Student: The target is the integration host factor MihF from Nocardioidaceae, possibly just one domain: MTSQLGRVRARAKEEERRRQLLRRARLTEMLVIKALNALAQRGRGRRADVVAGEALRDLIGVEGVGLKEAVRLCRGEVDVAEFKRLSALGCPQSALTSTESDPKRP

The starting design is a 92-residue minibinder: SEEIIKKIKNNLLDAFEEELKKEGYSDEVISIMIDVMRNAKPGDEVDDVLNDFFDRAKEKGIKLSDEELAKILLRLIEGFIDLLKAFQKAAS

Co-folded model of the target and the binder:
């Protein structure tokens, strides 16, 4: 293998790694700003809290962003407990077949 | 004005450096992270900050794994958001 070909391949690989890390970081920043804006609206009603929860779930969906990192990125707007509470809102775990035991019979 | 912004920035950087030491970052990584944050300007984007880190780390010959880099970049974003908030507050 020529040393020149090996150098070209190594540089290309490093540039791709850098691009991937930058893209992930930019996505993270965008999602942090989205989360901070949604958190600023929370408490105005259940829908606003659900929107905040969606933003928080999107944030921890980024590779390498765990719960601890996500809470830190929110810069004190929420603690771990509030993060978990909000991110659980509007989750499909709520039964779609809520208690419909109401009979149609008068 | 400019002196107030510089003072606020220096206070933020001192706190940031102390936090990084407690979190176990090496002195050379901390030095680069502080230099990047000191060079950051109100009009910069996250890409500018992160590219500055890559350039400085390469210049110093520091080898970091993908896991280390990802962790450092997230920590830089955290600090950069604080810096942007401080810039906005000072401009208001």

Where do they meet?

Tutor: On a mostly helical site, where target L21, L22, A25 and V32 offer nonpolar surface among R17, R18, R26, E29, R72 and R75. The binder uses mainly helices 3 and 4. All structures and binding effects here come from computation, not measurement.

Student: Binder F54, in helix 3, rests against target R18, L21 and L22. Tighter or looser predicted binding after F54->L?

Tutor: Looser, by prediction, so the starting design remains the incumbent, our best so far. The mutant has no reliable placement. Leucine may cover that surface less fully than a ring.

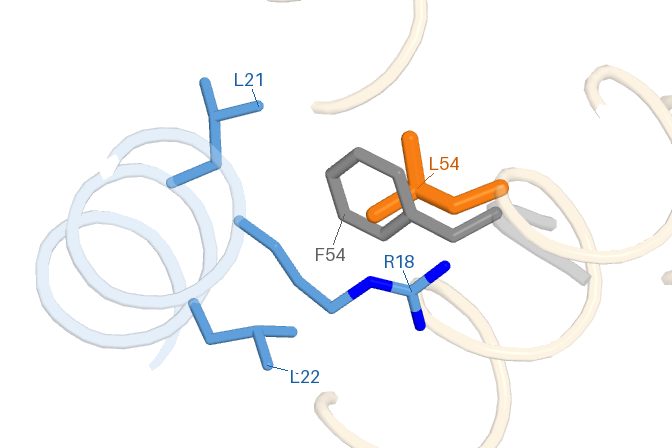
F54->L beside target R18, L21 and L22, with the old side chain gray, the new one orange and target residues blue. In every panel, a dashed line is a polar contact in that particular model; the discussion ignores those that don't recur across predictions.

Student: Is E45->L + F54->Y + L64->F bad news for modelled binding? Besides that ring, it changes two binder loop residues: E45 has no steady partner, and L64 makes a backbone hydrogen bond to target R17.

Tutor: Yes, predicted binding suffers, and the pose is uncertain. Tyrosine's hydroxyl may suit the target leucines poorly, but any of the substitutions could be responsible.

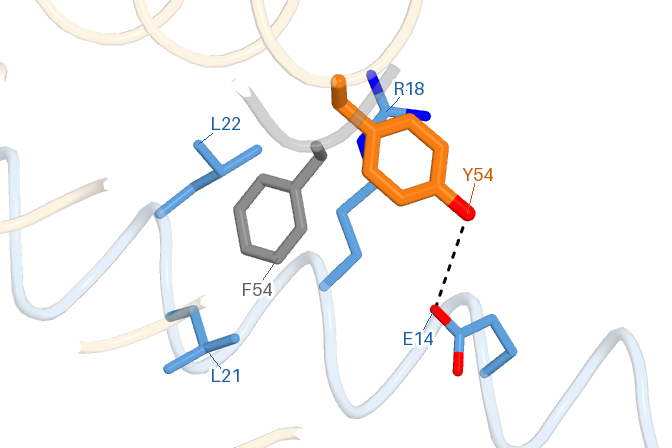
F54->Y beside target E14, R18, L21 and L22.

Student: In binder helix 4, D66 forms a salt bridge with target R17, L69 touches target L21, and E78 bridges to target R72 and R75. Is D66->E + L69->M + E78->V expected to be affinity-maturing?

Tutor: No, predicted affinity stays flat, and the incumbent stays. E66 only grazes the target, M69 keeps its predecessor's contact, and V78 lies against target R72, L73 and R75. Binder I77 also reaches target L73, so nonpolar packing may offset the lost bridges.

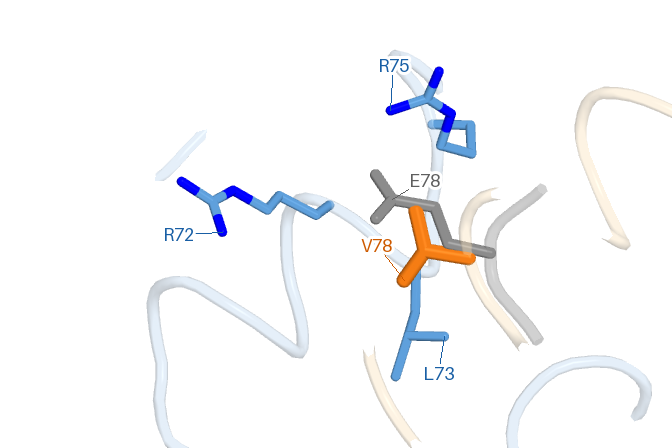
E78->V beside target R72, L73 and R75.

Student: Would you expect D14->S + I77->V + D82->G to help engagement? Binder D14, in helix 1, has no stable contact; in helix 4, I77 touches target A25 and D82 pairs with target R75.

Tutor: Yes, it is predicted to help, and becomes the incumbent. S14 stays unengaged, V77 meets target A25 and E29, and G82 hardly reaches target R75. Binder I81 gains target E29, while E78 loses packing against target R75. Smaller side chains perhaps let the helix settle better.

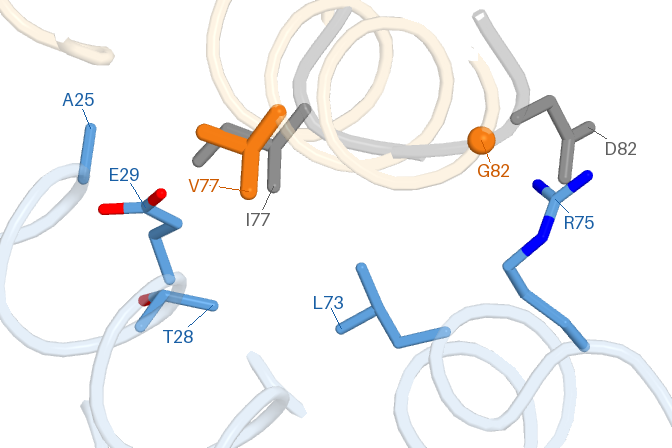
I77->V + D82->G beside target A25, T28, E29, L73 and R75.

Student: Binder L50, in helix 3, contacts target L22 and A25; L64 now lacks a steady partner; I81, in helix 4, contacts target E29 and V32. Does L50->I + L64->Q + I81->R give better computed affinity than the incumbent?

Tutor: No, far poorer predicted affinity, with no dependable pose. Isoleucine branches near the backbone and may fit badly, while arginine would bring charge beside nonpolar target V32.

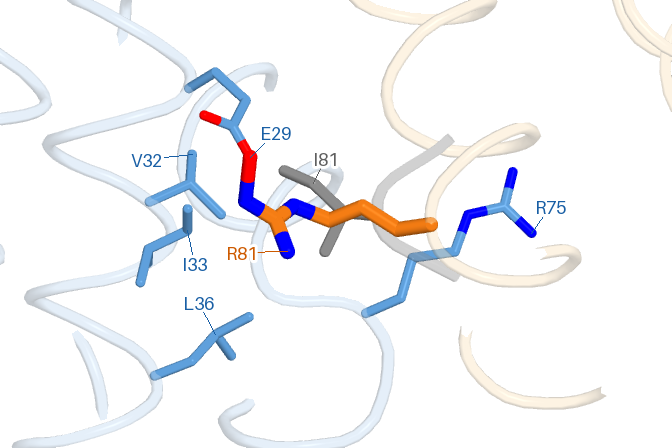
I81->R beside target E29, V32, I33, L36 and R75.

Student: Is E45->Q + L50->I + E78->M predicted to bind more tightly or more loosely? Binder E45 currently pairs with target R26, L50 sits as before, and E78 leans on target R72 and L73.

Tutor: Far more loosely, the prediction says, and its contacts are unclear. L50->I recurs, which makes it suspect, but removing acids near target arginines could also hurt.

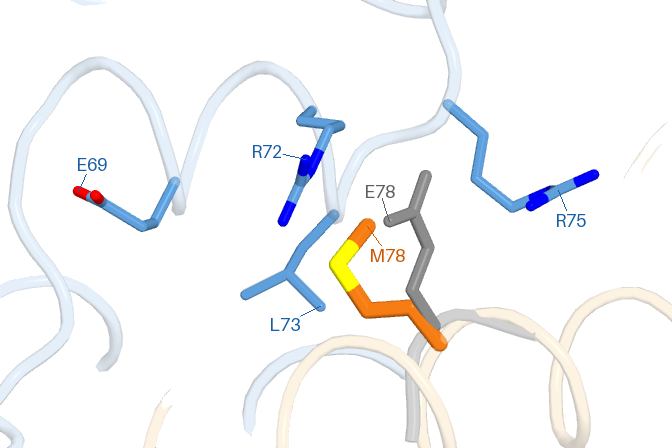
E78->M laid onto the incumbent's pose, beside target E69, R72, L73 and R75.

Student: Tighter or looser predicted binding after F54->Y + L74->Q + L84->R? Binder F54 covers target R18, L21 and L22. In helix 4, L74 contacts target T28, V65, E69 and L73, while L84 has no regular partner.

Tutor: Looser, as modelled. Y54 keeps only target R18, Q74 merely brushes the surface, and R84 bridges to target E29. The new charge pair apparently cannot repay the lost hydrophobic packing.

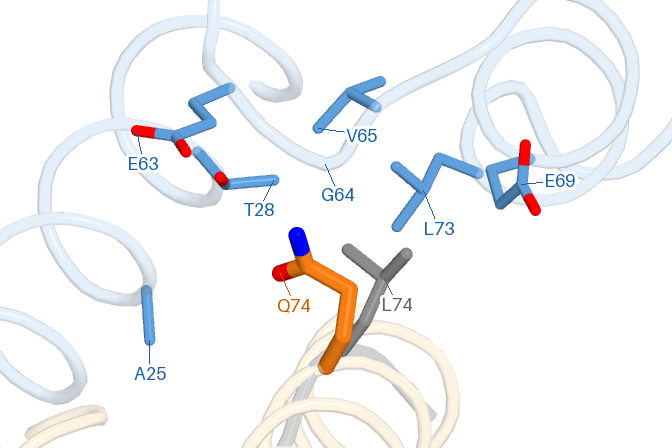
L74->Q beside target T28, V65, E69, L73 and their neighbors.

Student: Is V46->Y + L50->H + L73->M bad news? Binder V46, in helix 3, touches target R26 and E29; L50 covers target L22 and A25; binder L73, in helix 4, meets target L21.

Tutor: Yes, predicted binding suffers badly, and no convincing arrangement emerges. Tyrosine may crowd the interface, and polar histidine probably replaces leucine poorly.

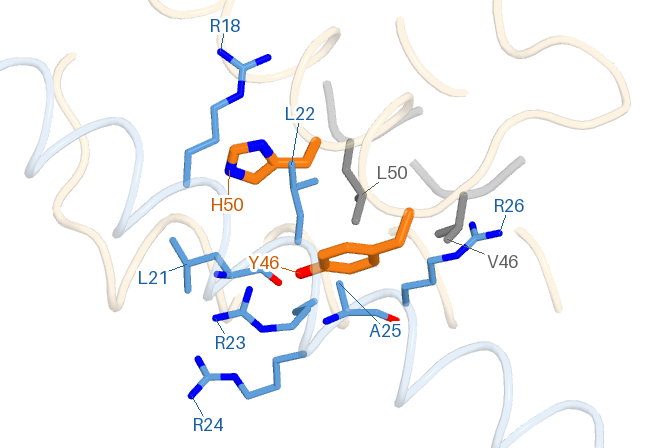
V46->Y + L50->H laid onto the incumbent's pose, near target L21, L22, A25 and R26.

Student: Would V46->L + D47->S + K58->A be expected to mature affinity? All lie in binder helix 3: V46 against target R26 and E29, D47 bridging to target R26, and K58 near target R11.

Tutor: Yes, computed affinity improves, making this the incumbent. L46 adds target A25, S47 skims target R26, and A58 has no lasting contact. Binder F80 gains target E29, though packing on target T28 and L73 thins. Leucine's reach or relief of lysine–arginine repulsion could explain it.

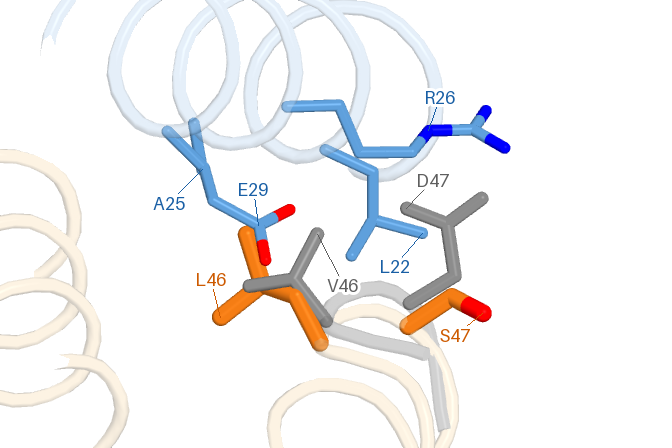
V46->L + D47->S beside target L22, A25, R26 and E29.

Student: Binder F54 now touches target R18 and L22, D66 pairs with target R17, and I81 touches target V32. Should F54->L + D66->S + I81->T help engagement?

Tutor: No, it is expected to hinder engagement severely, leaving no trustworthy pose. F54->L is already unfavorable alone in the starting design; removing a charge and shortening a hydrophobic side chain may compound that.

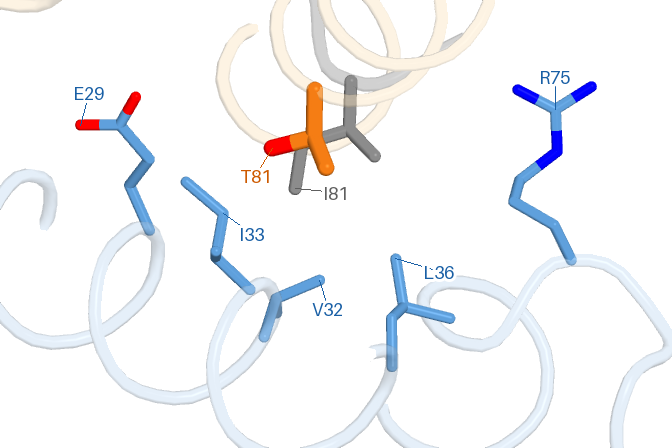
I81->T beside target E29, V32, I33, L36 and R75.

Student: Binder E23, in helix 1, forms a salt bridge with target R72. Does E23->D give better modelled affinity than the incumbent?

Tutor: Yes, better predicted affinity, and it is carried forward. The shorter D23 scarcely reaches target R72, while binder V77 gains target L73. This substitution alone earns the credit; perhaps releasing the bridge allows better packing elsewhere.

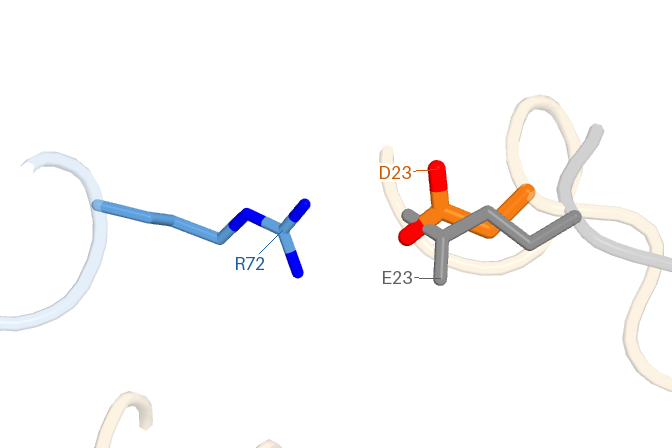
E23->D beside target R72.

Student: Is A15->G + M37->H + R75->A predicted to bind more tightly or more loosely? Binder A15 and M37, in helices 1 and 2, lack steady contacts. Binder R75, in helix 4, lies against the likewise positive target R72.

Tutor: Neither; it is predicted to bind about as well, so the incumbent stands. None of the new residues holds a contact. Reduced repulsion and lost packing may cancel.

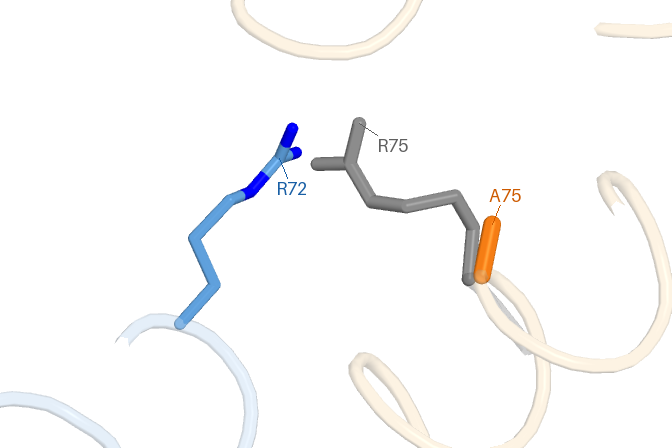
Binder R75->A beside target R72.

Student: Tighter or looser computed binding after L69->E + V77->M + E78->T? Binder L69 touches target L21; V77 touches target A25, E29 and L73; E78 touches target R72 and bridges to target R75.

Tutor: Much looser in the prediction, with placement too uncertain to read. Charge beside target L21 and extra bulk at binder position 77 are plausible causes, though neither is isolated.

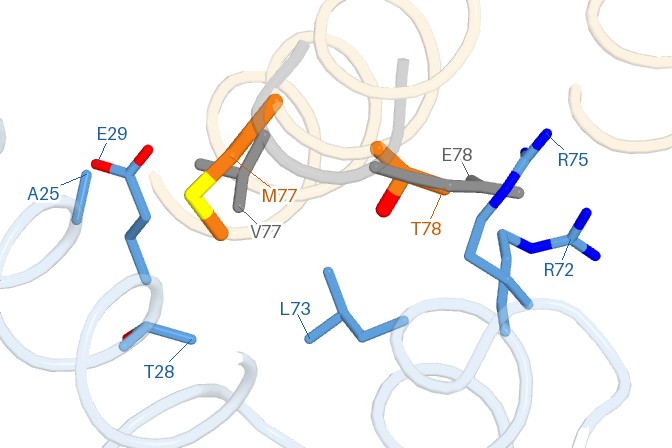
V77->M + E78->T beside target A25, T28, E29, R72, L73 and R75.

Student: Is E18->K + M37->H + L73->V bad news? Binder E18, in helix 1, and M37 have no steady partners, while binder L73 rests on target L21.

Tutor: No, good news: predicted binding rises, and this mutant becomes the incumbent. K18 and H37 remain unengaged, and V73 lightly touches target L21 and A25. Binder F54 regains target L21 and adds a backbone hydrogen bond to target R18; E78 gains packing, while L74 and V77 lose some. Valine may let the ring settle closer, though contacts cannot reveal what the other substitutions contribute.

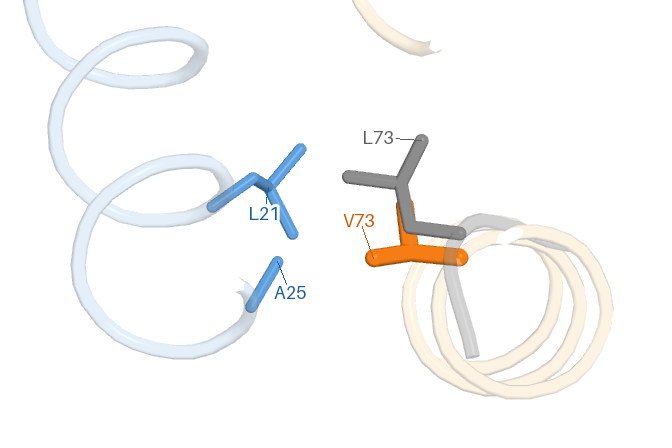
Binder L73->V beside target L21 and A25.

Student: Binder F80, in helix 4, lies against target E29. Is F80->H expected to be affinity-maturing?

Tutor: No, it erodes predicted affinity. H80 hydrogen-bonds to target E29, and other contacts appear, including a bridge from binder D23 to target R72. However, binder V77 loses packing against target L73, and E78 against target R72 and R75. That packing seems worth more than the gains.

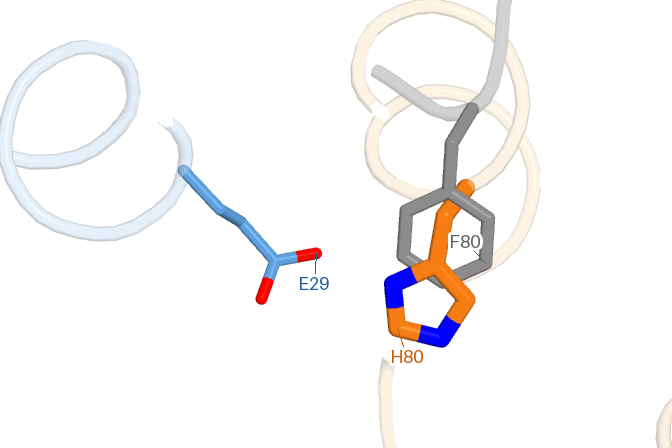
F80->H beside target E29.

Student: Would you expect L12->I + L64->F + R75->K to help? Binder L12, in helix 1, grazes target R75; L64 has its backbone hydrogen bond to target R17; binder R75 rests on target R72.

Tutor: No, it is predicted to hinder engagement. I12 loses touch, F64 lacks the hydrogen bond, and K75 stays near target R72 without packing. Keeping the repulsion while shedding contacts may be the problem.

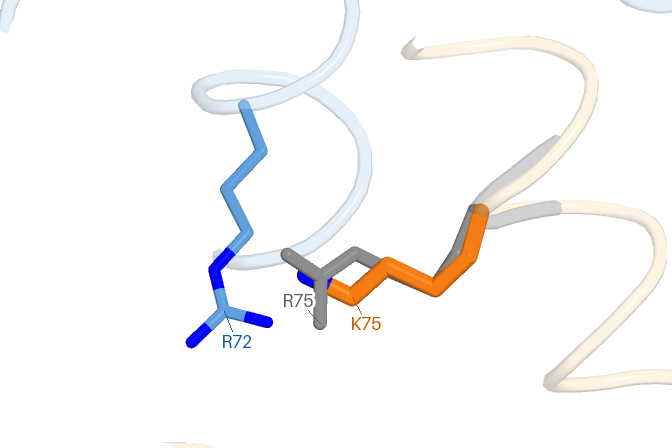
Binder R75->K beside target R72.

Student: Which design is best overall?

Tutor: The incumbent carrying D14->S + E18->K + E23->D + M37->H + V46->L + D47->S + K58->A + L73->V + I77->V + D82->G. It is predicted to bind far better than the start, with a confidently modelled interface. Its sequence is: SEEIIKKIKNNLLSAFEKELKKDGYSDEVISIMIDVHRNAKPGDELSDVLNDFFDRAAEKGIKLSDEELAKIVLRLVEGFIGLLKAFQKAAS

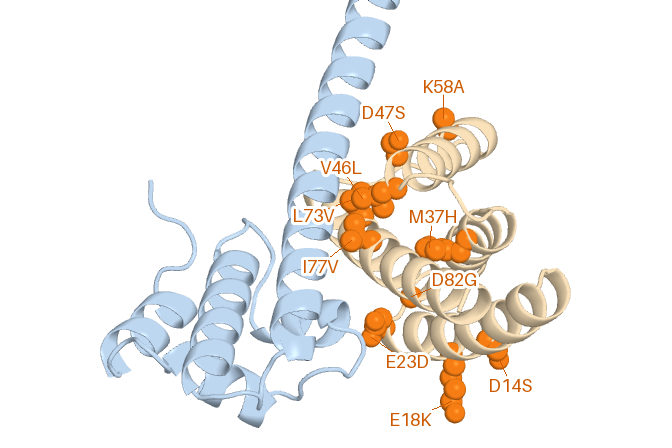
The whole final complex, with the target pale blue, the binder pale orange and side chains that differ from the start as orange spheres.

Student: So what does this target want from a binder?

Tutor: The predictions favor a closely fitted hydrophobic face. In helix 3, that means L46 on target A25 and E29, L50 on target L22, and F54 across target R18, L21 and L22. In helix 4, it means L69 on target L21, L74 on target V65, a compact V77 on target A25 and L73, F80 on target E29, and I81 on target V32.

Around that face, binder D55 pairs with target R18, D66 with target R17, E78 with target R72 and R75, and K85 with target E77, while L64 keeps its backbone hydrogen bond. Salt bridges seem negotiable, since several improved mutants give one up.

The predictions argue against leucine at binder position 54 and histidine at 80. Less certainly, because the substitutions come in groups, they disfavor tyrosine at 54, replacing L50 or L64, bulky residues at 46 or 77, and polar or charged ones at 69, 74 or 81.